A nanobody against a BFN domain-containing protein from Thermogladius

The starting design was a 113-residue nanobody that sat against a mostly helical surface of a BFN domain-containing protein from Thermogladius, using all three CDRs and part of its framework. The structures and binding outcomes described here were all computed, and none was measured.

The target, possibly one domain of the full protein: MPIPRLACELEDGRVFYLERVPYDIVLFIKKQNGEAIDDDRERFSDLLASMPEVLEALGRHVKRVLIEEFDEARGVYSAYVEFNDGNVTLRRKMVPSHAIFLALLVGKPIYVRRELVDAQESFYHDH

The starting nanobody, numbered sequentially along the chain rather than by an antibody scheme: DVQLVESGGGLVQPGGSLRLSCAASESSIRNDVIAWYRQGPGEQRELVAVILVLGGATYADSVKGRFTISRDNAKNMVYLLMSNLRPEDTAVYYCNRLAGTPWGQGTQVTVSS

This is the structural model for those sequences.
């Protein structure tokens, strides 16, 4: 099975890539874009997307996603999801593709640190 | 927070159809999850339909098969097409970003013979 990547188009026109995106997240994006999937069985992402009261509850708590760090030794990015229910603000460190999935599910902003975009762009130009 | 504006309500006979519109003039809603809600007389506001950023839709059981939510990002609009309307659908209809504030004034839908 191929190892998919996610191309994220930024507001300034640049593209930020995430590697090794879980297949279930790729399928969710494809289904939401209207692509036919030859499988009538639902995944967890499909179930969540079909539960409007759960989506509203998540939307009240999820505030934003920030892709903030790159671990050079492991070759992976990390994201933070910020939660706030009006009383407490929490940040949870997440795999970026999962954080992006959550933000898309509930319609919250996704940020990437400029330094990470600059560094990735330079890497591709040099290699 | 940017308030969304509802329009398209009116008086309609049972079995009729209406299309409600949800507009934002100051900011794009293409990256928002948009929901329609309704509030009948003396009732609490209830969720009717949700459209996800990428276009997937989900509905409350009471309106499944009769209502269709859609989006047109080029026009910065979300719509609620209501078909086979019943007197129980009489309410003020509101659109908003999922779990968003503030609320608009809403648009009245009255289903009466």
């Amino acid at each position: 099975m191929p190892i998919p990547r996610l191309a994220c188009e930024l507001e300034d026109g640049r593209v930020f890539y995430l590697e090794r995106v879980p297949y279930d997240i790729v399928l969710f994006i494809k289904k939401q874009n209207g692509e036919a999937i030859d499988d009538d069985r639902e995944r967890f992402s499909d179930l969540l997307a079909s539960m409007p009261e759960v989506l509203e509850a998540l939307g009240r708590h999820v505030k934003r996603v920030l892709i903030e760090e790159f671990d050079e030794a492991r070759g992976v990015y990390s994201a933070y999801v910020e939660f706030n229910d009006g009383n407490v603000t929490l940040r949870r460190k997440m795999v970026p593709s999962h954080a992006i999935f959550l933000a898309l599910l509930v319609g919250k902003p996704i940020y990437v640190r400029r330094e990470l975009v600059d560094a990735q762009e330079s890497f591709y130009h040099d290699h | 927070d940017v308030q969304l504006v509802e329009s398209g309500g009116g008086l309609v006979q049972p079995g009729g159809s209406l299309r409600l519109s949800c507009a934002a003039s100051e900011s794009s809603i293409r990256n928002d999850v948009i929901a329609w809600y309704r509030q009948g007389p003396g009732e609490q506001r209830e969720l009717v339909a949700v459209i996800l950023v990428l276009g997937g839709a989900t509905y409350a059981d009471s309106v499944k098969g009769r209502f269709t939510i859609s989006r047109d990002n080029a026009k910065n609009m979300v719509y609620l097409l209501m078909s086979n309307l019943r007197p129980e659908d009489t309410a003020v209809y509101y659109c908003n970003r999922l779990a968003g504030t503030p609320w608009g004034q809403g648009t009245q839908v009255t289903v009466s013979s």

In CDR3, Leu98 lay against the target's Leu55, Glu56 and Val106, with Ala99 beside it on the target's Gly59 and Arg60. Val33 of CDR1 rested on the target's Val106 and Gly107. From the framework, Tyr37 hydrogen-bonded to the target's Glu56 and Leu47 met the target's Pro52.

CDR2 supplied the rest. Its Val50 and Thr58 also touched the target's Pro52, and Thr58 hydrogen-bonded to the backbone of the target's Ser50. The binder's Leu52 reached the target's Phe28 and Leu105, and its Leu54 the target's Ile29 and Gln32. That glutamine also formed a hydrogen bond with the backbone of the binder's Gly56. Each new design was made from, and compared with, the best so far, called the reference.

The first replacement, L98Q, gave a far poorer predicted binder. Leucine had lain between the target's Leu55 and Val106, alongside Glu56, whereas with glutamine the nanobody could not be placed with confidence. An amide needs hydrogen-bonding partners, and those two greasy side chains probably compensated it poorly for leaving water.

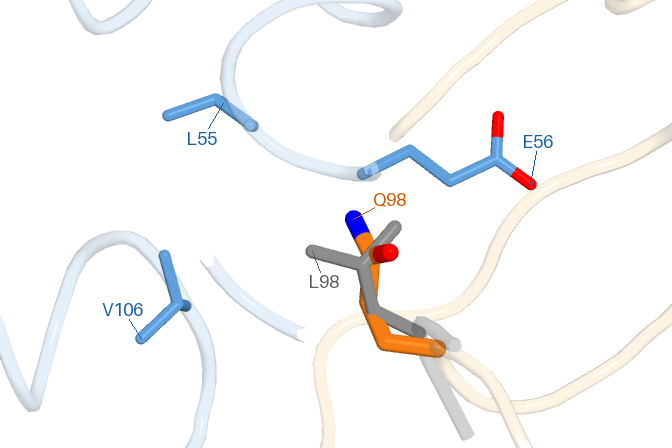
L98Q, with the old side chain in gray, the new one in orange and the target's Leu55, Glu56 and Val106 in blue. Here and below, any dashes link polar atoms that lie close in one sampled model; the description keeps to bonds found in a majority of the models.

L98P also ranked far worse, with no dependable binding mode. Proline is nonpolar, but its ring folds back onto the backbone. It likely could not reach across the target's Leu55 and Val106 as leucine had, and it may have bent CDR3 as well.

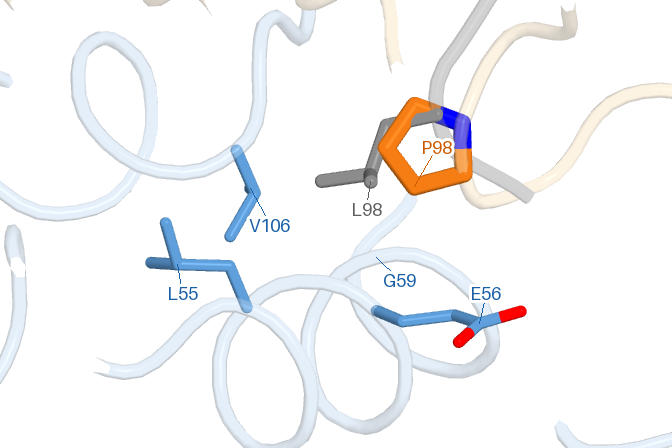
L98P beside the target's Leu55, Glu56, Gly59 and Val106.

With G56Q + A99G, the design came out ahead in the prediction. The binder's Gln56 hydrogen-bonded to the target's Gln32, as the glycine backbone had before, a natural pairing since amides can both donate and accept. Where Ala99 had pressed on the target's Gly59 and Arg60, Gly99 only grazed them, along with Lys63 and Lys108.

Elsewhere, the binder's Leu47 gained the target's Glu53 and Glu56, its Leu52 gained Ala49, and its Leu54 let go of Ile29. This suggested a small reseating of the nanobody, though the comparison could not say which replacement was responsible. Both were carried forward in the new reference.

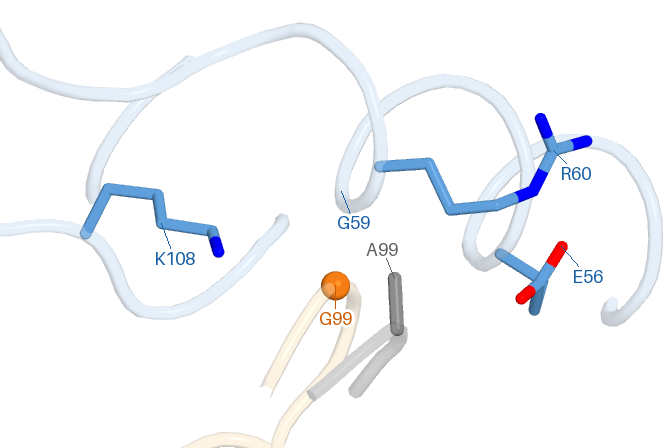
A99G with the target's Glu56, Gly59, Arg60 and Lys108.

The modelled interface deteriorated sharply with G99S. Glycine had skimmed the target's helix at Gly59 and Arg60, and serine left no reliable arrangement of the two chains. Even a small side chain may have crowded that helix, or the loop may have needed backbone angles that are easy only for glycine.

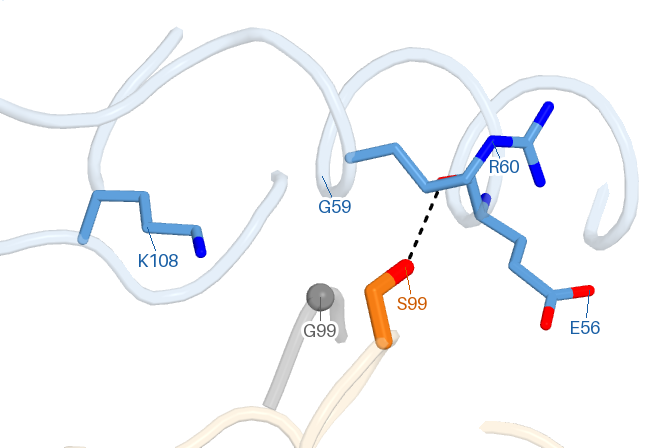
G99S near the target's Glu56, Gly59, Arg60 and Lys108.

L54A + G99I underperformed badly in silico, and the position of the nanobody became uncertain. Alanine shortened a side chain that in the reference touched the target's Gln32 and Asn33, while isoleucine put a branched group where glycine had lain close to the helix. Given the serine result, position 99 was the likelier cause, but the two effects were not separated.

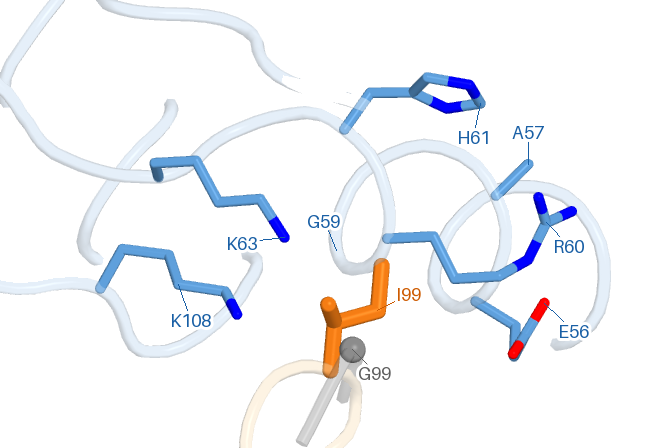
G99I, with the variant laid onto the earlier design's pose, among target residues including Glu56, Gly59, Arg60 and Lys63.

L98Y fell far behind in the prediction. In the reference, Leu98 touched the target's Leu55, Glu56, Gly59 and Val106, and its backbone hydrogen-bonded to the target's Lys108. Tyrosine yielded no trustworthy complex. Its long, flat ring was presumably the wrong shape for a space that suited a compact aliphatic group.

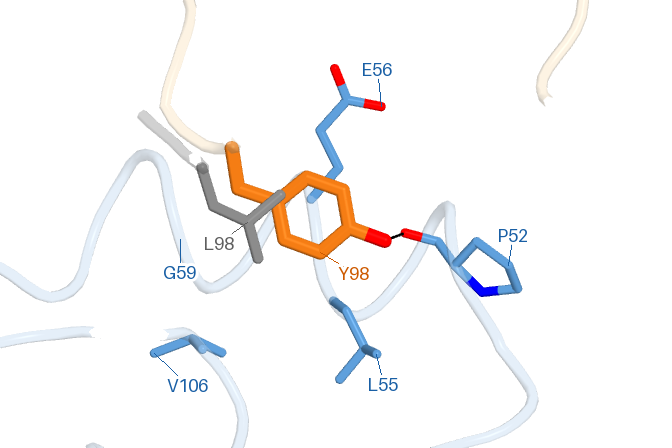
L98Y against the target's Pro52, Leu55, Glu56, Gly59 and Val106.

The next design, L98W, was likewise a much poorer predicted binder and had no well-defined pose. Tryptophan offers plenty of nonpolar surface, so greasiness alone did not appear sufficient. The space that leucine filled between the target's Leu55 and Val106 was probably too tight for an indole.

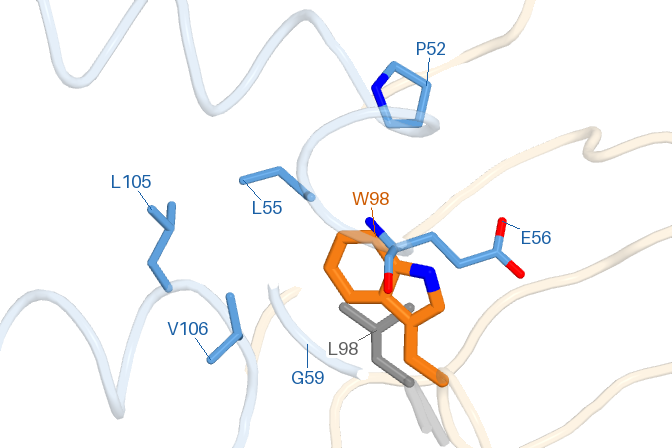
L98W with the target's Pro52, Leu55, Glu56, Gly59, Leu105 and Val106.

R30S + G99A ranked far worse than the reference. The binder's Arg30 had made no lasting contact with the target, and Gly99 only light ones, yet the pair of replacements left the docking unresolved. The restored methyl at 99 may have interfered with the approach to the target's Gly59 and Arg60, although an indirect effect of losing the arginine could not be excluded.

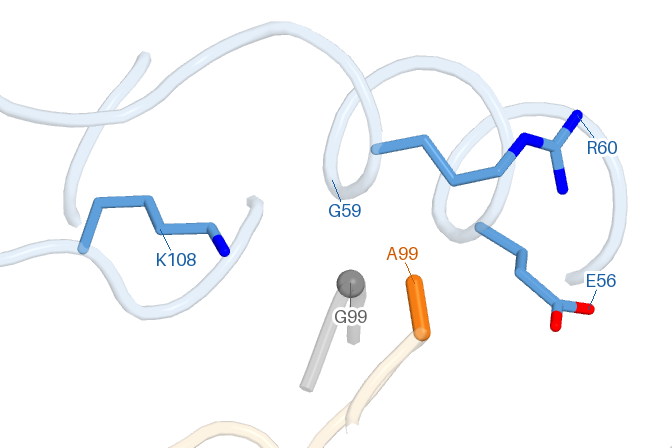
G99A next to the target's Glu56, Gly59, Arg60 and Lys108.

For G99N, the modelled interface deteriorated greatly, and no convincing placement emerged. Asparagine tolerates some of glycine's unusual backbone angles and might in principle hydrogen-bond to the target's Arg60 or Lys108. Neither property rescued it, which hinted that there was simply too little room.

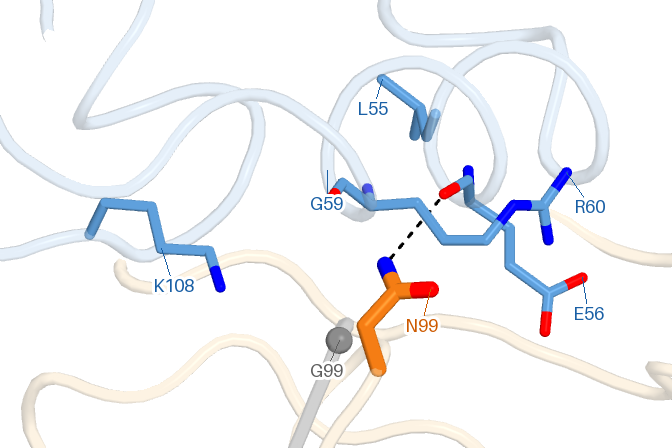
G99N and the target's Leu55, Glu56, Gly59, Arg60 and Lys108.

G99K came out far behind in the prediction, again without a settled pose. It put a long, positive side chain where glycine had brushed the target's Arg60, Lys63 and Lys108. Repulsion may have added to the trouble, but neutral residues had also fared badly here, so bulk or lost flexibility was the more general explanation.

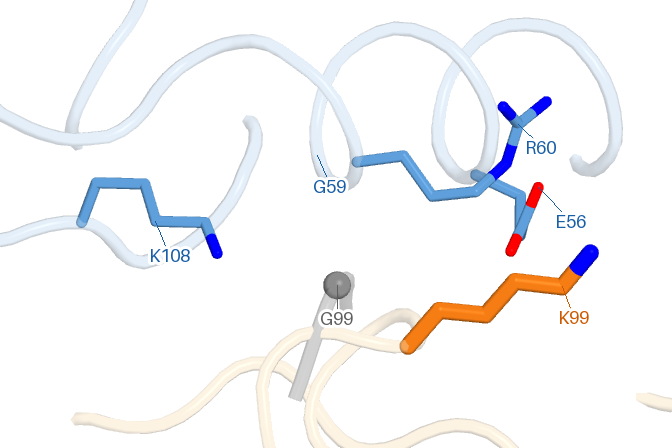
G99K, with the variant laid onto the earlier design's pose, by the target's Glu56, Gly59, Arg60 and Lys108.

Combining V33H + L98W produced a far poorer predicted binder. Val33 and Leu98 had shared the target's Val106, with the valine also covering Gly107, and with rings at both positions no credible complex was found. Tryptophan had already been enough to do this alone, so little could be learned about the histidine.

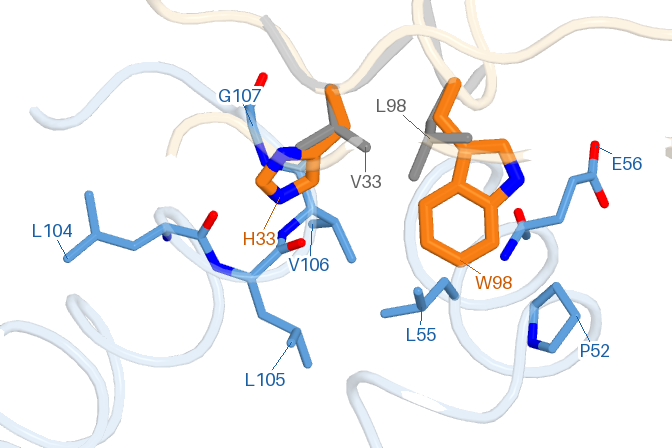
V33H + L98W, with the variant laid onto the earlier design's pose, near target residues including Leu55, Glu56, Val106 and Gly107.

G99P underperformed by a wide margin in silico, leaving the nanobody's orientation undetermined. It exchanged the most flexible residue for the most constrained. The ring probably both intruded on the target's Gly59 and Arg60 and disturbed the backbone of the neighbouring Leu98, which had been bonded to the target's Lys108.

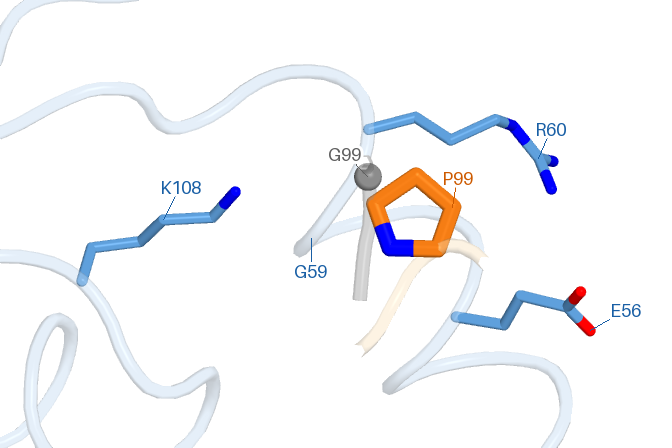
G99P beside the target's Glu56, Gly59, Arg60 and Lys108.

T58S + L98Y ranked much worse and could not be docked reliably. Serine retained the hydroxyl that could bond to the backbone of the target's Ser50, but lacked the methyl that may have helped threonine nestle against Ser50 and Pro52. Since tyrosine at 98 had the same outcome alone, the design showed only that serine did not make up for it.

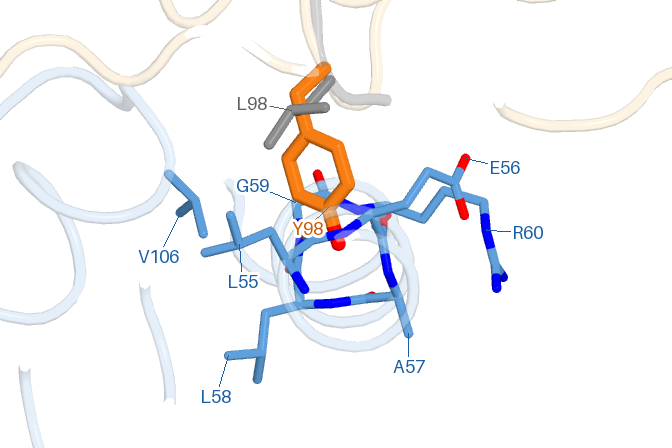
L98Y, with the variant laid onto the earlier design's pose, among target residues including Leu55, Glu56, Gly59 and Val106.

G99A on its own was a far poorer predicted binder than the reference. This time the complex could be read. Ala99 rested on the target's Gly59 and Arg60, as it had at the start, and the binder's Gln56 added packing against the target's Gln32. However, the binder's Leu47 lost the target's Glu53 and Glu56, and its Leu52 lost Ala49.

Those were the very contacts that had appeared with G56Q + A99G. Because Gln56 was still present, this design isolated the value of glycine at 99. A reasonable inference was that a single methyl there acted as a wedge, making a local contact at the expense of a better fit across the framework and CDR2.

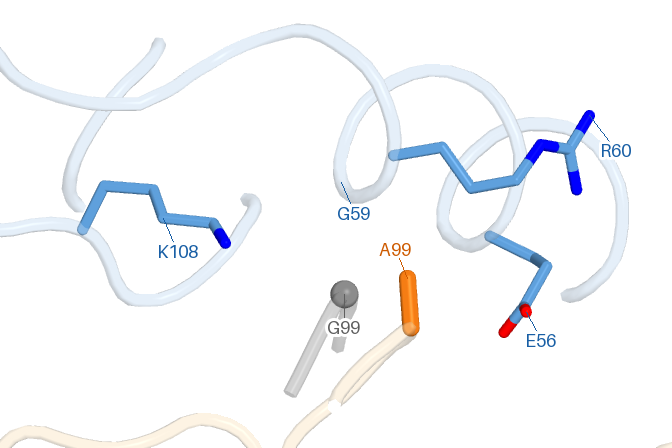
G99A with the target's Glu56, Gly59, Arg60 and Lys108.

With L98H, the modelled interface deteriorated severely, and no firm pose replaced the one in which leucine met the target's Leu55 and Val106. Histidine is smaller than the other aromatics tried, but it is both flat and polar. The site seemed to require leucine's shape as well as its nonpolar character.

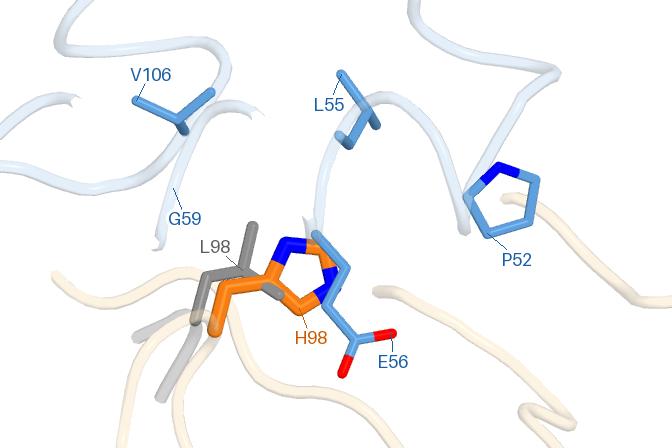
L98H near the target's Pro52, Leu55, Glu56, Gly59 and Val106.

R30S + V33A came out behind in the prediction. Ser30, like the arginine before it, had no persistent contact with the target. Ala33 kept the target's Val106 but no longer reached Gly107. The binder's Leu52 picked up the target's Leu55 and Leu105, and its Gln56 packed against Gln32, while its Leu54 lost Asn33 and its Leu98 lost Gly59. Thinner coverage at position 33 was a plausible cause, though neither replacement was tested alone.

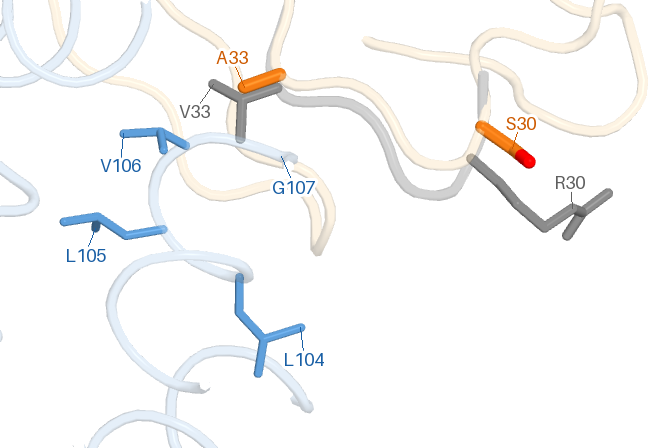
R30S + V33A, shown with the target's Leu104, Leu105, Val106 and Gly107.

L54K outperformed the reference in silico. Leucine had touched the target's Gln32 and Asn33, whereas lysine lay against Gln32 only. The binder's Leu52 also lost the target's Ala49, and its Leu98 lost Leu55, so the contacts did not explain the gain. Lysine may simply have suited this polar spot, where its methylenes could pack while its charged tip stayed in water. This design became the reference, adding Lys54 to Gln56 and Gly99.

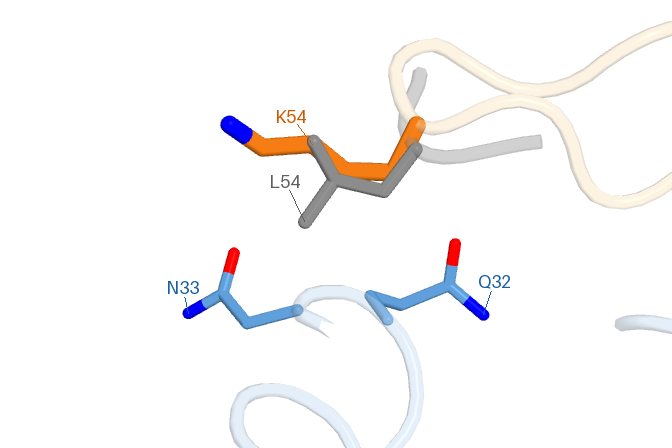
L54K beside the target's Gln32 and Asn33.

Y59V + G99Y ranked far worse and gave no reliable model of the complex. The binder's Tyr59 had only brushed the target's Pro52, so the valine had little direct contact to lose. A tyrosine ring at 99, facing the target's Gly59 and Arg60, was the likelier problem in view of the other residues tried there, although it was not tested separately.

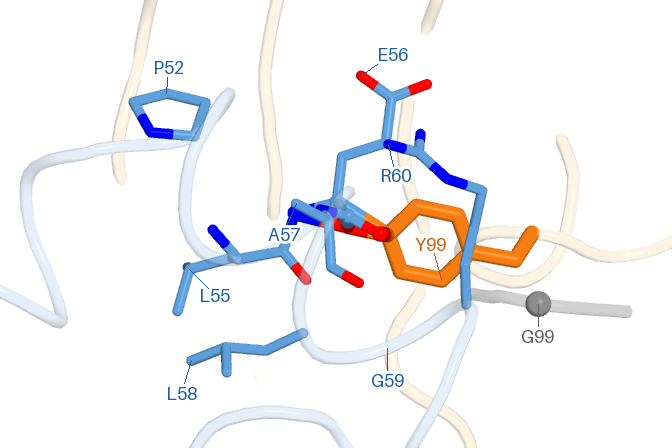
G99Y among target residues including Leu55, Glu56, Gly59 and Arg60.

The best design overall therefore carried L54K + G56Q + A99G. It was a far better predicted binder than the starting nanobody, with an interface modelled at moderate confidence.

Its sequence: DVQLVESGGGLVQPGGSLRLSCAASESSIRNDVIAWYRQGPGEQRELVAVILVKGQATYADSVKGRFTISRDNAKNMVYLLMSNLRPEDTAVYYCNRLGGTPWGQGTQVTVSS

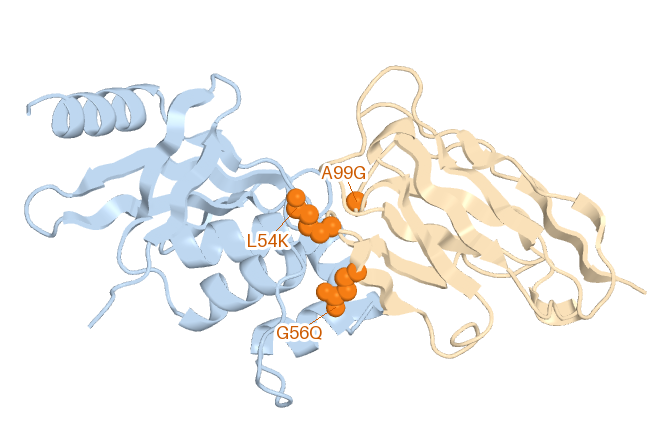
The final complex, with the target in pale blue, the binder in pale orange and the side chains that differ from the start as orange spheres.

For this target, the predictions favored above all a close-fitting CDR3. Position 98 wanted leucine, which in the final model lay against the target's Glu56, Gly59 and Val106 and bonded through its backbone to Lys108. Position 99 wanted glycine, letting the loop pass the helix at the target's Gly59 and Arg60. Valine at 33, covering the target's Val106 and Gly107, looked worth keeping, on weaker evidence. Near the target's Gln32, the favored design had polar side chains, with lysine at 54 preferred to leucine and a hydrogen-bonding glutamine at 56 whose own benefit was not established.

The rest of the modelled interface was carried by the binder's nonpolar Leu47 and Val50 around the target's Pro52, and by the hydroxyl-bearing Tyr37 and Thr58, bonded respectively to the target's Glu56 and the backbone of its Ser50. None of these was varied alone. What the predictions most clearly disfavored was a polar, aromatic or proline residue at 98, and every side chain tried at 99, down to a single methyl.